Interviewer: The target is a DUF2958 family protein from Halanaerobium, with this sequence: MKLLTKEIEKKLPAIEEAKNSENCIVQVKYFHPLSSWTWYVAGYTDDHFWGLVDGDFLETGLISLEELKSVKLLGLGVERDLHFEPKPMSEVRKEIQKTRR

The starting antibody Fv, numbered sequentially along each chain, is: VH: EVQLVESGGGLVKPGGSLKLSCAASGFTNKYFLMSWVRQTPEKRLEWVAMIIEKVGLTYYPDSVKGRFTISRDNAKNTLYLQMSSLRSEDTAMYYCARTNFFNYLKYWGQGTLVTVSS VL: DIQMTQSPASQSASLGESVTITCLASQTVDNFLAWYQQKPGKSPQLLIYAATKLADGVPSRFSGSGSGTKFSFKISSLQAEDFVSYYCQQRFTVPFTFGGGTKLEIK

Here is the predicted structure of the unmutated complex.
Amino acid sequence: MKLLTKEIEKKLPAIEEAKNSENCIVQVKYFHPLSSWTWYVAGYTDDHFWGLVDGDFLETGLISLEELKSVKLLGLGVERDLHFEPKPMSEVRKEIQKTRR
Amino acid sequence: EVQLVESGGGLVKPGGSLKLSCAASGFTNKYFLMSWVRQTPEKRLEWVAMIIEKVGLTYYPDSVKGRFTISRDNAKNTLYLQMSSLRSEDTAMYYCARTNFFNYLKYWGQGTLVTVSS
Amino acid sequence: DIQMTQSPASQSASLGESVTITCLASQTVDNFLAWYQQKPGKSPQLLIYAATKLADGVPSRFSGSGSGTKFSFKISSLQAEDFVSYYCQQRFTVPFTFGGGTKLEIK
């Protein structure tokens, strides 16, 4: 599966622009089928995404596209959630916090 | 602060059983993989079990398959290794470990010693 | 099972020198290879993942290279704390096998 399409790249602002927005829009969600980890991406610059990572901790950070492409377990890799609708990061945080309870 | 703490090691005779525990703290309860890795007295490292959190699948090498069982109690955030039919070659320091997202063992406990001797 | 042959088993070196440790896989593991450091009395610590990538907080004097069946791990400008043990591990397929280890000693 292609993680970054030209359409997605056009929708993603530069990382600094996304960081400076009070309510940046998460444009794409990445996951691995065998993991509970999820990436919610709001910015892109030079092979790096910036967004919200729901992993060992809930935090914002940089996410390397090349590293995401390299993840493999039992022949499965990272996938893009084709049903994810763009929404403000604040809404994503609320949804995640409800399920972490 | 992320911590993995093993317990339950000790001295056991050949053919005996032991149950190891690994208490995990400081995580958000989102796992990719939990594993047990042992280190023999000769300092060789051997992966001996893994569990994939989301689907509950377990895997073992042939050396312990049928004798060891990995399991997890999500309510207690604790990983277990049930060992049976123990042999002298099972003598080792047993570590629990957790992968990062990229499937590499980033977090390790301090280990618990299992000695199998007559 | 994929056999990992790590060499040398032990190596002596002086402060400031460089050393290289090798792992050979019995069949391809692509780039799914890790290198660990283990200090006496401690658990292993991840240094290199995906054959070449430094884990967070690992000094740049550590590096990894290779793919497929032949992998190298190099320490440039050895520091006193580097004289410990090192292991490779393939994570391409279960069982996730380790190399036999290399003990680095100061001389």

Designer: All structures and effects on binding here are computed estimates, and none has been tested experimentally.

Interviewer: The first mutant combines VH T28F, R98H and F101M. What do the old residues touch?

Designer: On the target, Thr28 hydrogen-bonds to Asp56, Arg98 forms a salt bridge with it, and Phe101 lies against His32, Trp37, Trp39, Val71 and Val78. The combination is predicted to be neutral, so the starting design stays as our template, the best so far. Met101 keeps the tryptophan contacts and His98 hydrogen-bonds to Asp56. Phe28 reaches target Phe57 and Arg100, perhaps offsetting the lost salt bridge.

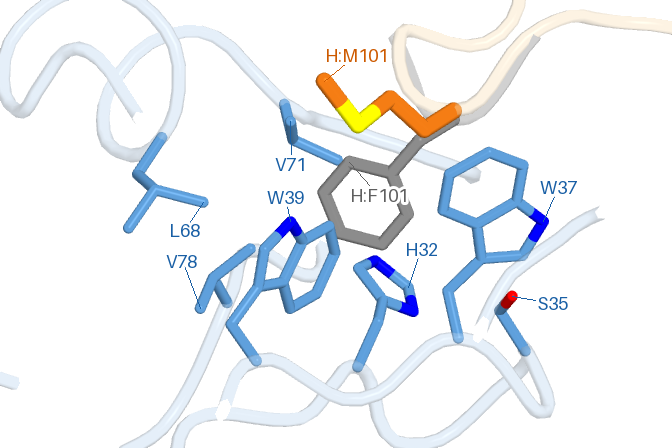
VH F101M near target His32, Trp37, Trp39 and Val71, with the old side chain gray, the new one orange and target residues blue. The close-ups each come from a single predicted structure, whose polar contacts are dashed; the description keeps to bonds found in a majority of the models.

Interviewer: What about VH F27Y, in CDR-H1?

Designer: Phe27 rests against target Asp56. Adding a hydroxyl is predicted to be harmless, but the template stands. Tyr27 only grazes Asp56, suggesting that this contact has some leeway.

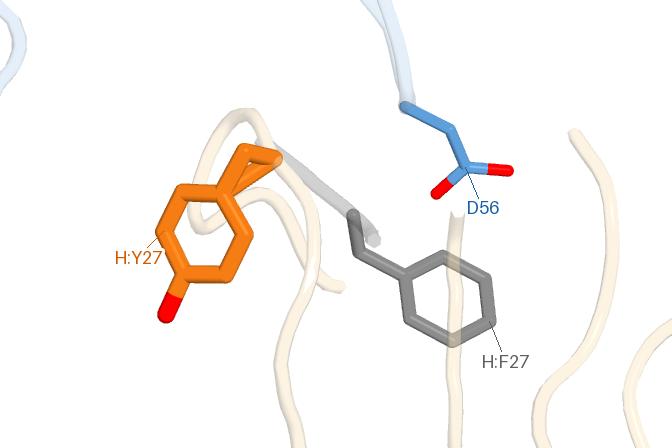
VH F27Y beside target Asp56.

Interviewer: And VH V55T, Y59F and R98L together?

Designer: Val55 and Tyr59, in CDR-H2, contact target Leu34 and Leu74 respectively, while Arg98 pairs with Asp56. The prediction is again neutral. Thr55 hardly reaches Leu34, Phe59 still meets Leu74, and Leu98 has no lasting partner. Neither the tyrosine hydroxyl nor the salt bridge seems essential.

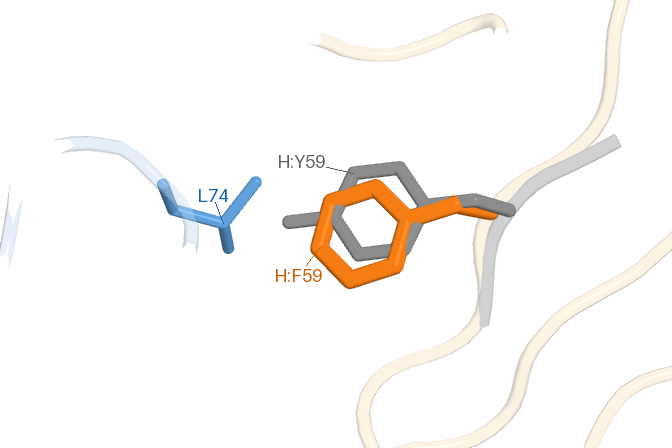
VH Y59F beside target Leu74.

Interviewer: What does VH F102Q do in CDR-H3?

Designer: Phe102 lies against Glu67 and Val71 of the target. Glutamine is predicted to be helpful, and this mutant becomes the template. Gln102 hydrogen-bonds to Glu67, and VH Asn103 bonds to the backbone of target Lys72. An amide probably suits the neighboring carboxylate better than a nonpolar ring does.

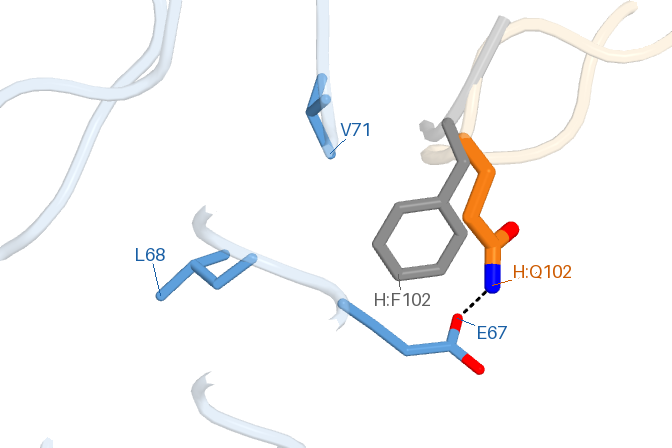
VH F102Q near target Glu67, Leu68 and Val71.

Interviewer: How about VH F32G with K54S?

Designer: Phe32 touches target His32, Ser35, Val71 and Leu73, and Lys54 touches Leu34 and Ser35. The pair is predicted to be harmless, without displacing the template. Gly32 makes no lasting contact, but Ser54 hydrogen-bonds to the Leu34 backbone and VH Asn103 meets target Leu73, which may compensate.

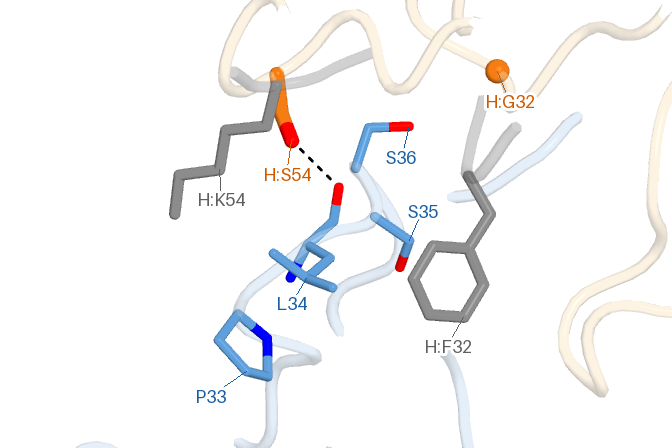
VH F32G and K54S near target Pro33, Leu34, Ser35 and Ser36, with the old binder overlaid on the new pose.

Interviewer: What happens with VH F101A?

Designer: Phe101 now contacts target Trp37, Trp39, Glu67 and Val71. Alanine is predicted to be harmful. It reaches only Trp37, and VH Gln102 loses its hydrogen bond to Glu67. In this template, removing the ring probably leaves a hydrophobic patch poorly covered.

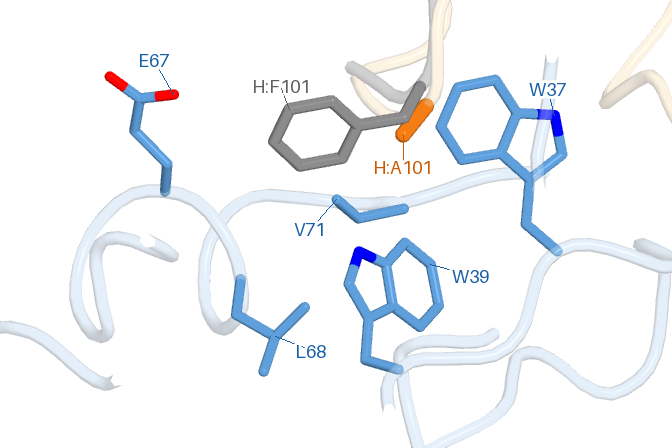
VH F101A near target Trp37, Trp39, Glu67 and Val71.

Interviewer: And VH N29T?

Designer: Asn29, in CDR-H1, has no persistent target contact. The change is predicted to be harmful. Thr29 has none either, but VH Val2, Phe27 and Thr28 lose contacts along target Gly55 to Phe57. Asparagine may support a loop shape that positions its neighbors.

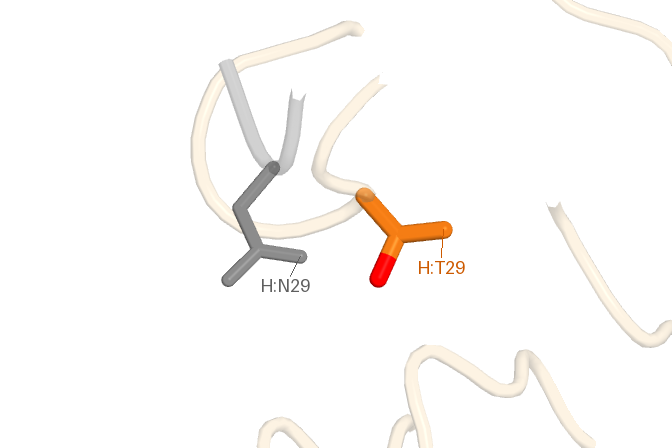
VH N29T, with the old binder overlaid on the new pose and no target residue close enough to draw.

Interviewer: What about pairing VH T28E with VL F32Q?

Designer: Thr28 hydrogen-bonds to target Gly55 and Asp56 and touches Phe57 and Arg100, while VL Phe32 lies against target Lys72. This mutant is predicted to be helpful and becomes the template. Glu28 keeps the backbone bond to Asp56, bonds to the Leu58 backbone and forms a salt bridge with Arg100. Gln32 still contacts Lys72. The charge pairing is a plausible reason, though neither change is isolated.

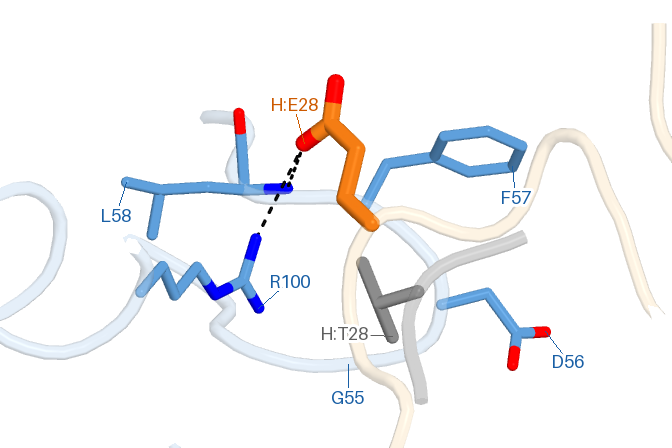
VH T28E near target Gly55, Asp56, Phe57, Leu58 and Arg100.

Interviewer: Now take VH Y31N and F101A with VL K53F.

Designer: Tyr31 bonds through its backbone to target Ser36, Phe101 covers Trp37, Trp39, Glu67 and Val71, and VL Lys53 forms salt bridges with Glu66 and Glu67. Together the changes are predicted to be helpful, and all enter the template. Asn31 just brushes Ser36, Ala101 touches only Trp37, and Phe53 lies against both glutamates. VH Ile52 gains contact with target Leu73. These contacts don't readily explain the gain. F101A was unfavorable alone, so its companions may outweigh or alter its effect.

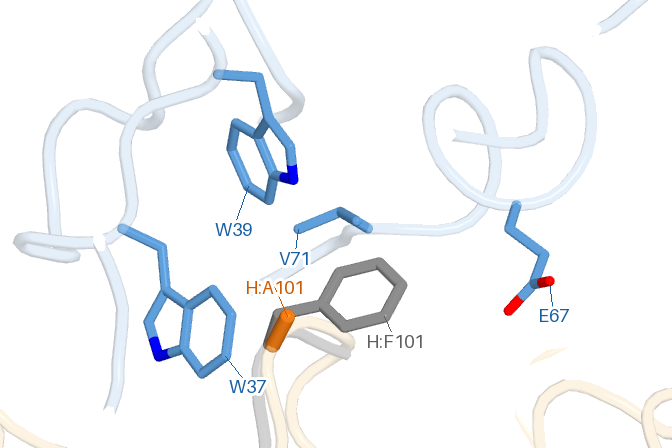
VH F101A near target Trp37, Trp39, Glu67 and Val71.

Interviewer: How do VH A101P and Q102G fare?

Designer: Ala101 touches target Trp37, and Gln102 now rests on Val71. The prediction for the pair is harmful. Pro101 adds contacts with Trp39 and Val71, but Gly102 makes little contact, and VH Asn103 loses its bond to target Lys72. A rigid proline beside a flexible glycine may reshape CDR-H3.

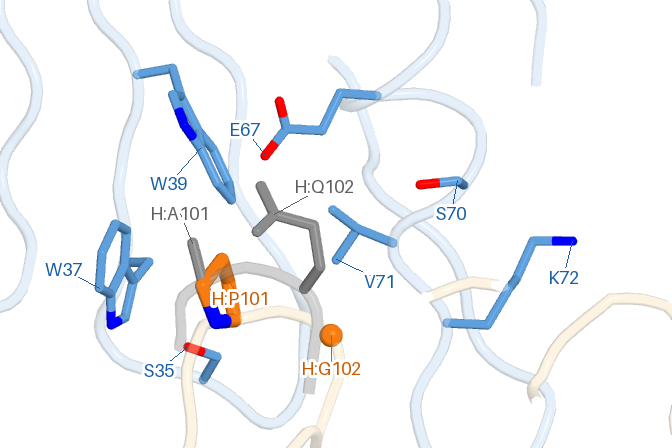
VH A101P and Q102G near target Trp37, Trp39, Val71 and Lys72.

Interviewer: What about VL F53A, in CDR-L2?

Designer: Phe53 lies against target Glu66 and Glu67. Trimming it is predicted to be harmless, and the template keeps phenylalanine. Ala53 has no lasting contact, and VL Tyr49 loses touch with Glu67. The ring apparently contributes little, so its packing is unlikely to explain the earlier gain.

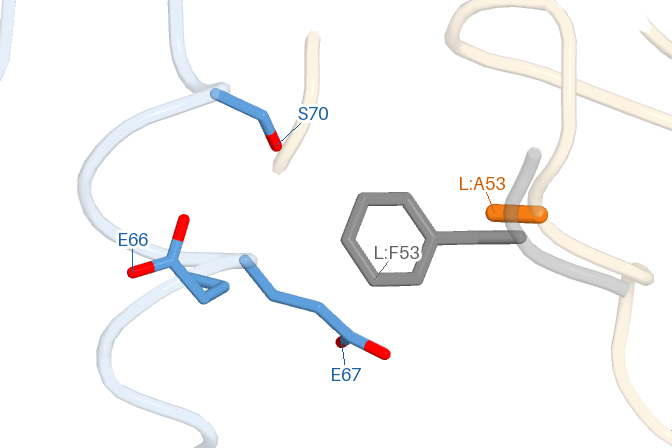
VL F53A near target Glu66, Glu67 and Ser70.

Interviewer: And VH N29F?

Designer: Asn29 only skims target Ser36, Gly55, Asp56 and Arg100. Phenylalanine is predicted to be very harmful. It finds no stable partner, VH Phe27 loses contact with Asp56, and VH Glu28 loses its backbone bond there. As with threonine, the neighbors suffer, which again suggests a role in loop shape.

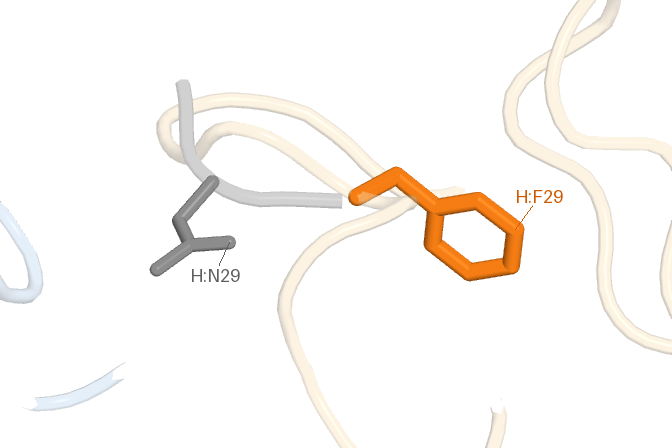
VH N29F, with the old binder overlaid on the new pose and no target residue within drawing range.

Interviewer: What does VL Q32N do in CDR-L1?

Designer: Gln32 lies against target Lys72. Shortening it is predicted to be harmful. Asn32 offers the same amide but scarcely reaches the lysine. Phenylalanine and glutamine both make that contact, so reach probably matters.

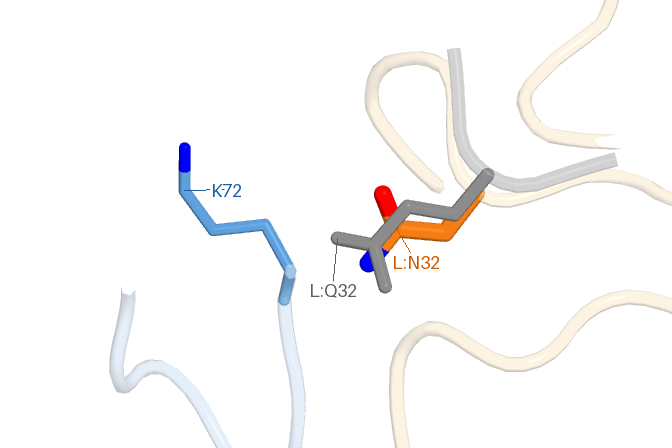
VL Q32N beside target Lys72.

Interviewer: How about VH A101T with VL Q32R?

Designer: Ala101 contacts target Trp37, and Gln32 contacts Lys72. This mutant is predicted to be strongly harmful. Thr101 still touches Trp37, while Arg32 keeps the lysine contact and adds hydrogen bonds to the backbones of target Ser70 and Lys72. The contacts don't account for the drop. Branching at VH 101 or a positive charge beside Lys72 could be responsible.

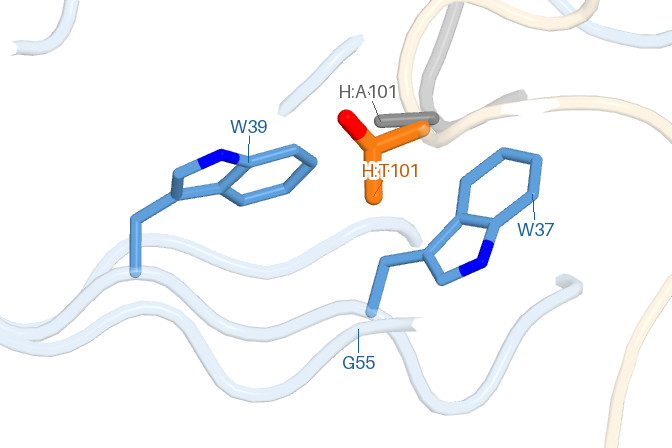
VH A101T near target Trp37, Trp39 and Gly55.

Interviewer: And VH Y107R, at the end of CDR-H3?

Designer: Tyr107 by now only grazes target Asp56. The change is predicted to be neutral, leaving the template as it is. Arg107 forms no lasting contact despite its complementary charge, so the position seems peripheral.

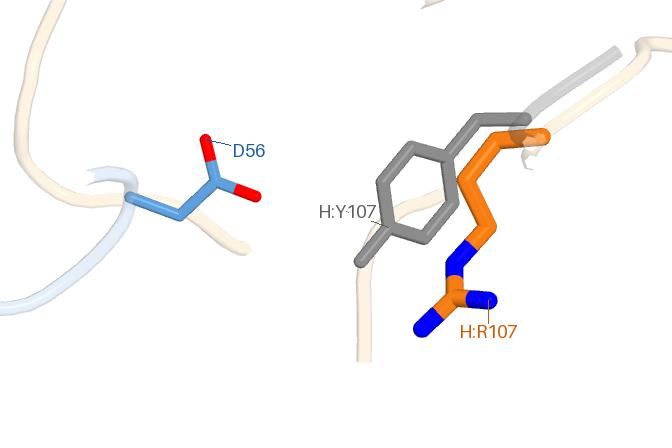
VH Y107R near target Asp56.

Interviewer: What happens with VH G26I and L33Y?

Designer: Gly26 brushes target Phe57, and Leu33 rests on Leu73. The prediction is that they are very harmful together. Ile26 meets Phe57 and Tyr33 keeps Leu73, but VH Phe27 loses its Asp56 contact and VH Glu28 its backbone bond there. Added bulk at either end of CDR-H1 may displace the loop.

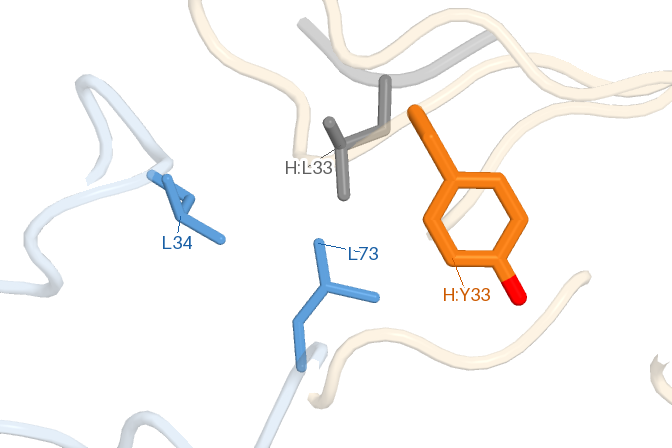
VH L33Y near target Leu34 and Leu73.

Interviewer: What about VH L33V?

Designer: Leu33 contacts target Leu73. Valine is predicted to be helpful, and it joins the template. Val33 hardly touches Leu73, and no new contact explains the gain. A smaller side chain may let the surrounding loops settle more comfortably.

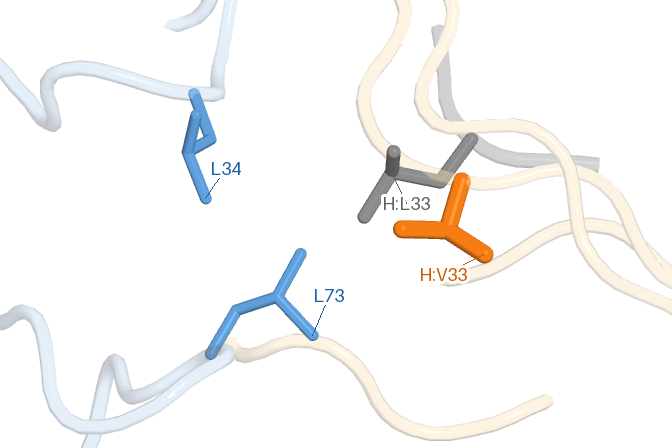
VH L33V near target Leu34 and Leu73.

Interviewer: And VH A101V?

Designer: Ala101 sits against target Trp37. This change is predicted to be very harmful. Val101 also reaches Trp39, but VH Phe32 loses contact with target His32, Leu34 and Ser35. Valine and threonine both branch close to the backbone, which may fit poorly here, whereas phenylalanine and methionine carry their bulk farther out.

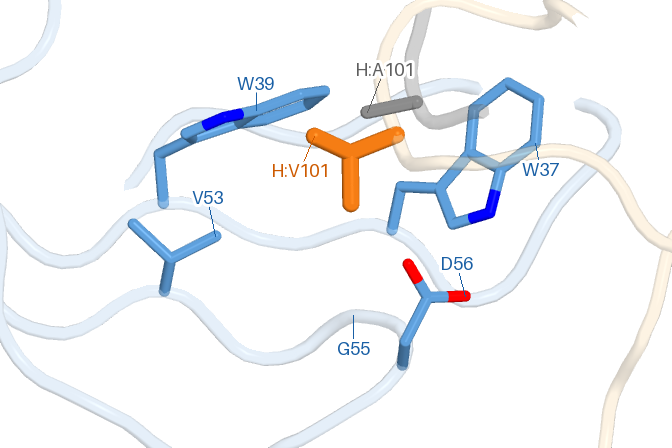
VH A101V near target Trp37, Trp39, Val53, Gly55 and Asp56.

Interviewer: Which design comes out best overall?

Designer: The template that gained VH L33V. It also carries VH T28E, Y31N, F101A and F102Q, plus VL F32Q and K53F. It is predicted to be far better than the start, with a confidently modeled interface.

Its sequence is: VH: EVQLVESGGGLVKPGGSLKLSCAASGFENKNFVMSWVRQTPEKRLEWVAMIIEKVGLTYYPDSVKGRFTISRDNAKNTLYLQMSSLRSEDTAMYYCARTNAQNYLKYWGQGTLVTVSS VL: DIQMTQSPASQSASLGESVTITCLASQTVDNQLAWYQQKPGKSPQLLIYAATFLADGVPSRFSGSGSGTKFSFKISSLQAEDFVSYYCQQRFTVPFTFGGGTKLEIK

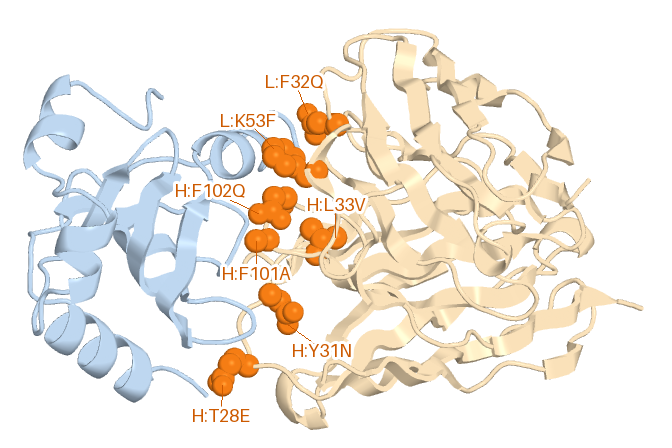
The whole final complex, with the target pale blue, the binder pale orange and side chains that differ from the start as orange spheres.

Interviewer: So what does this target want from a binder?

Designer: The predictions favor a CDR-H1 that holds VH Phe27 and the VH 28 backbone against target Asp56, with glutamate at 28 facing Arg100 and asparagine at 29. Target Leu34, Leu73 and Leu74 are covered by hydrophobic groups from VH Phe32, Ile52, Val55 and Tyr59, with room for variation, while VH 33 does better with valine than leucine.

Along the target's Glu67 to Lys72 stretch, they favor glutamine at VH 102, VH Asn103 bonding to the Lys72 backbone, and a side chain with glutamine's reach at VL 32. Against target Trp37, alanine suits VH 101 in the final setting, though phenylalanine does better earlier. VH 98, VH 107 and VL 53 appear tolerant.

They argue against branching near the backbone at VH 101, replacing VH Asn29, shortening VL Gln32, and enlarging VH 26 and 33 together. Extra contacts at one position are not enough when its neighbors lose theirs.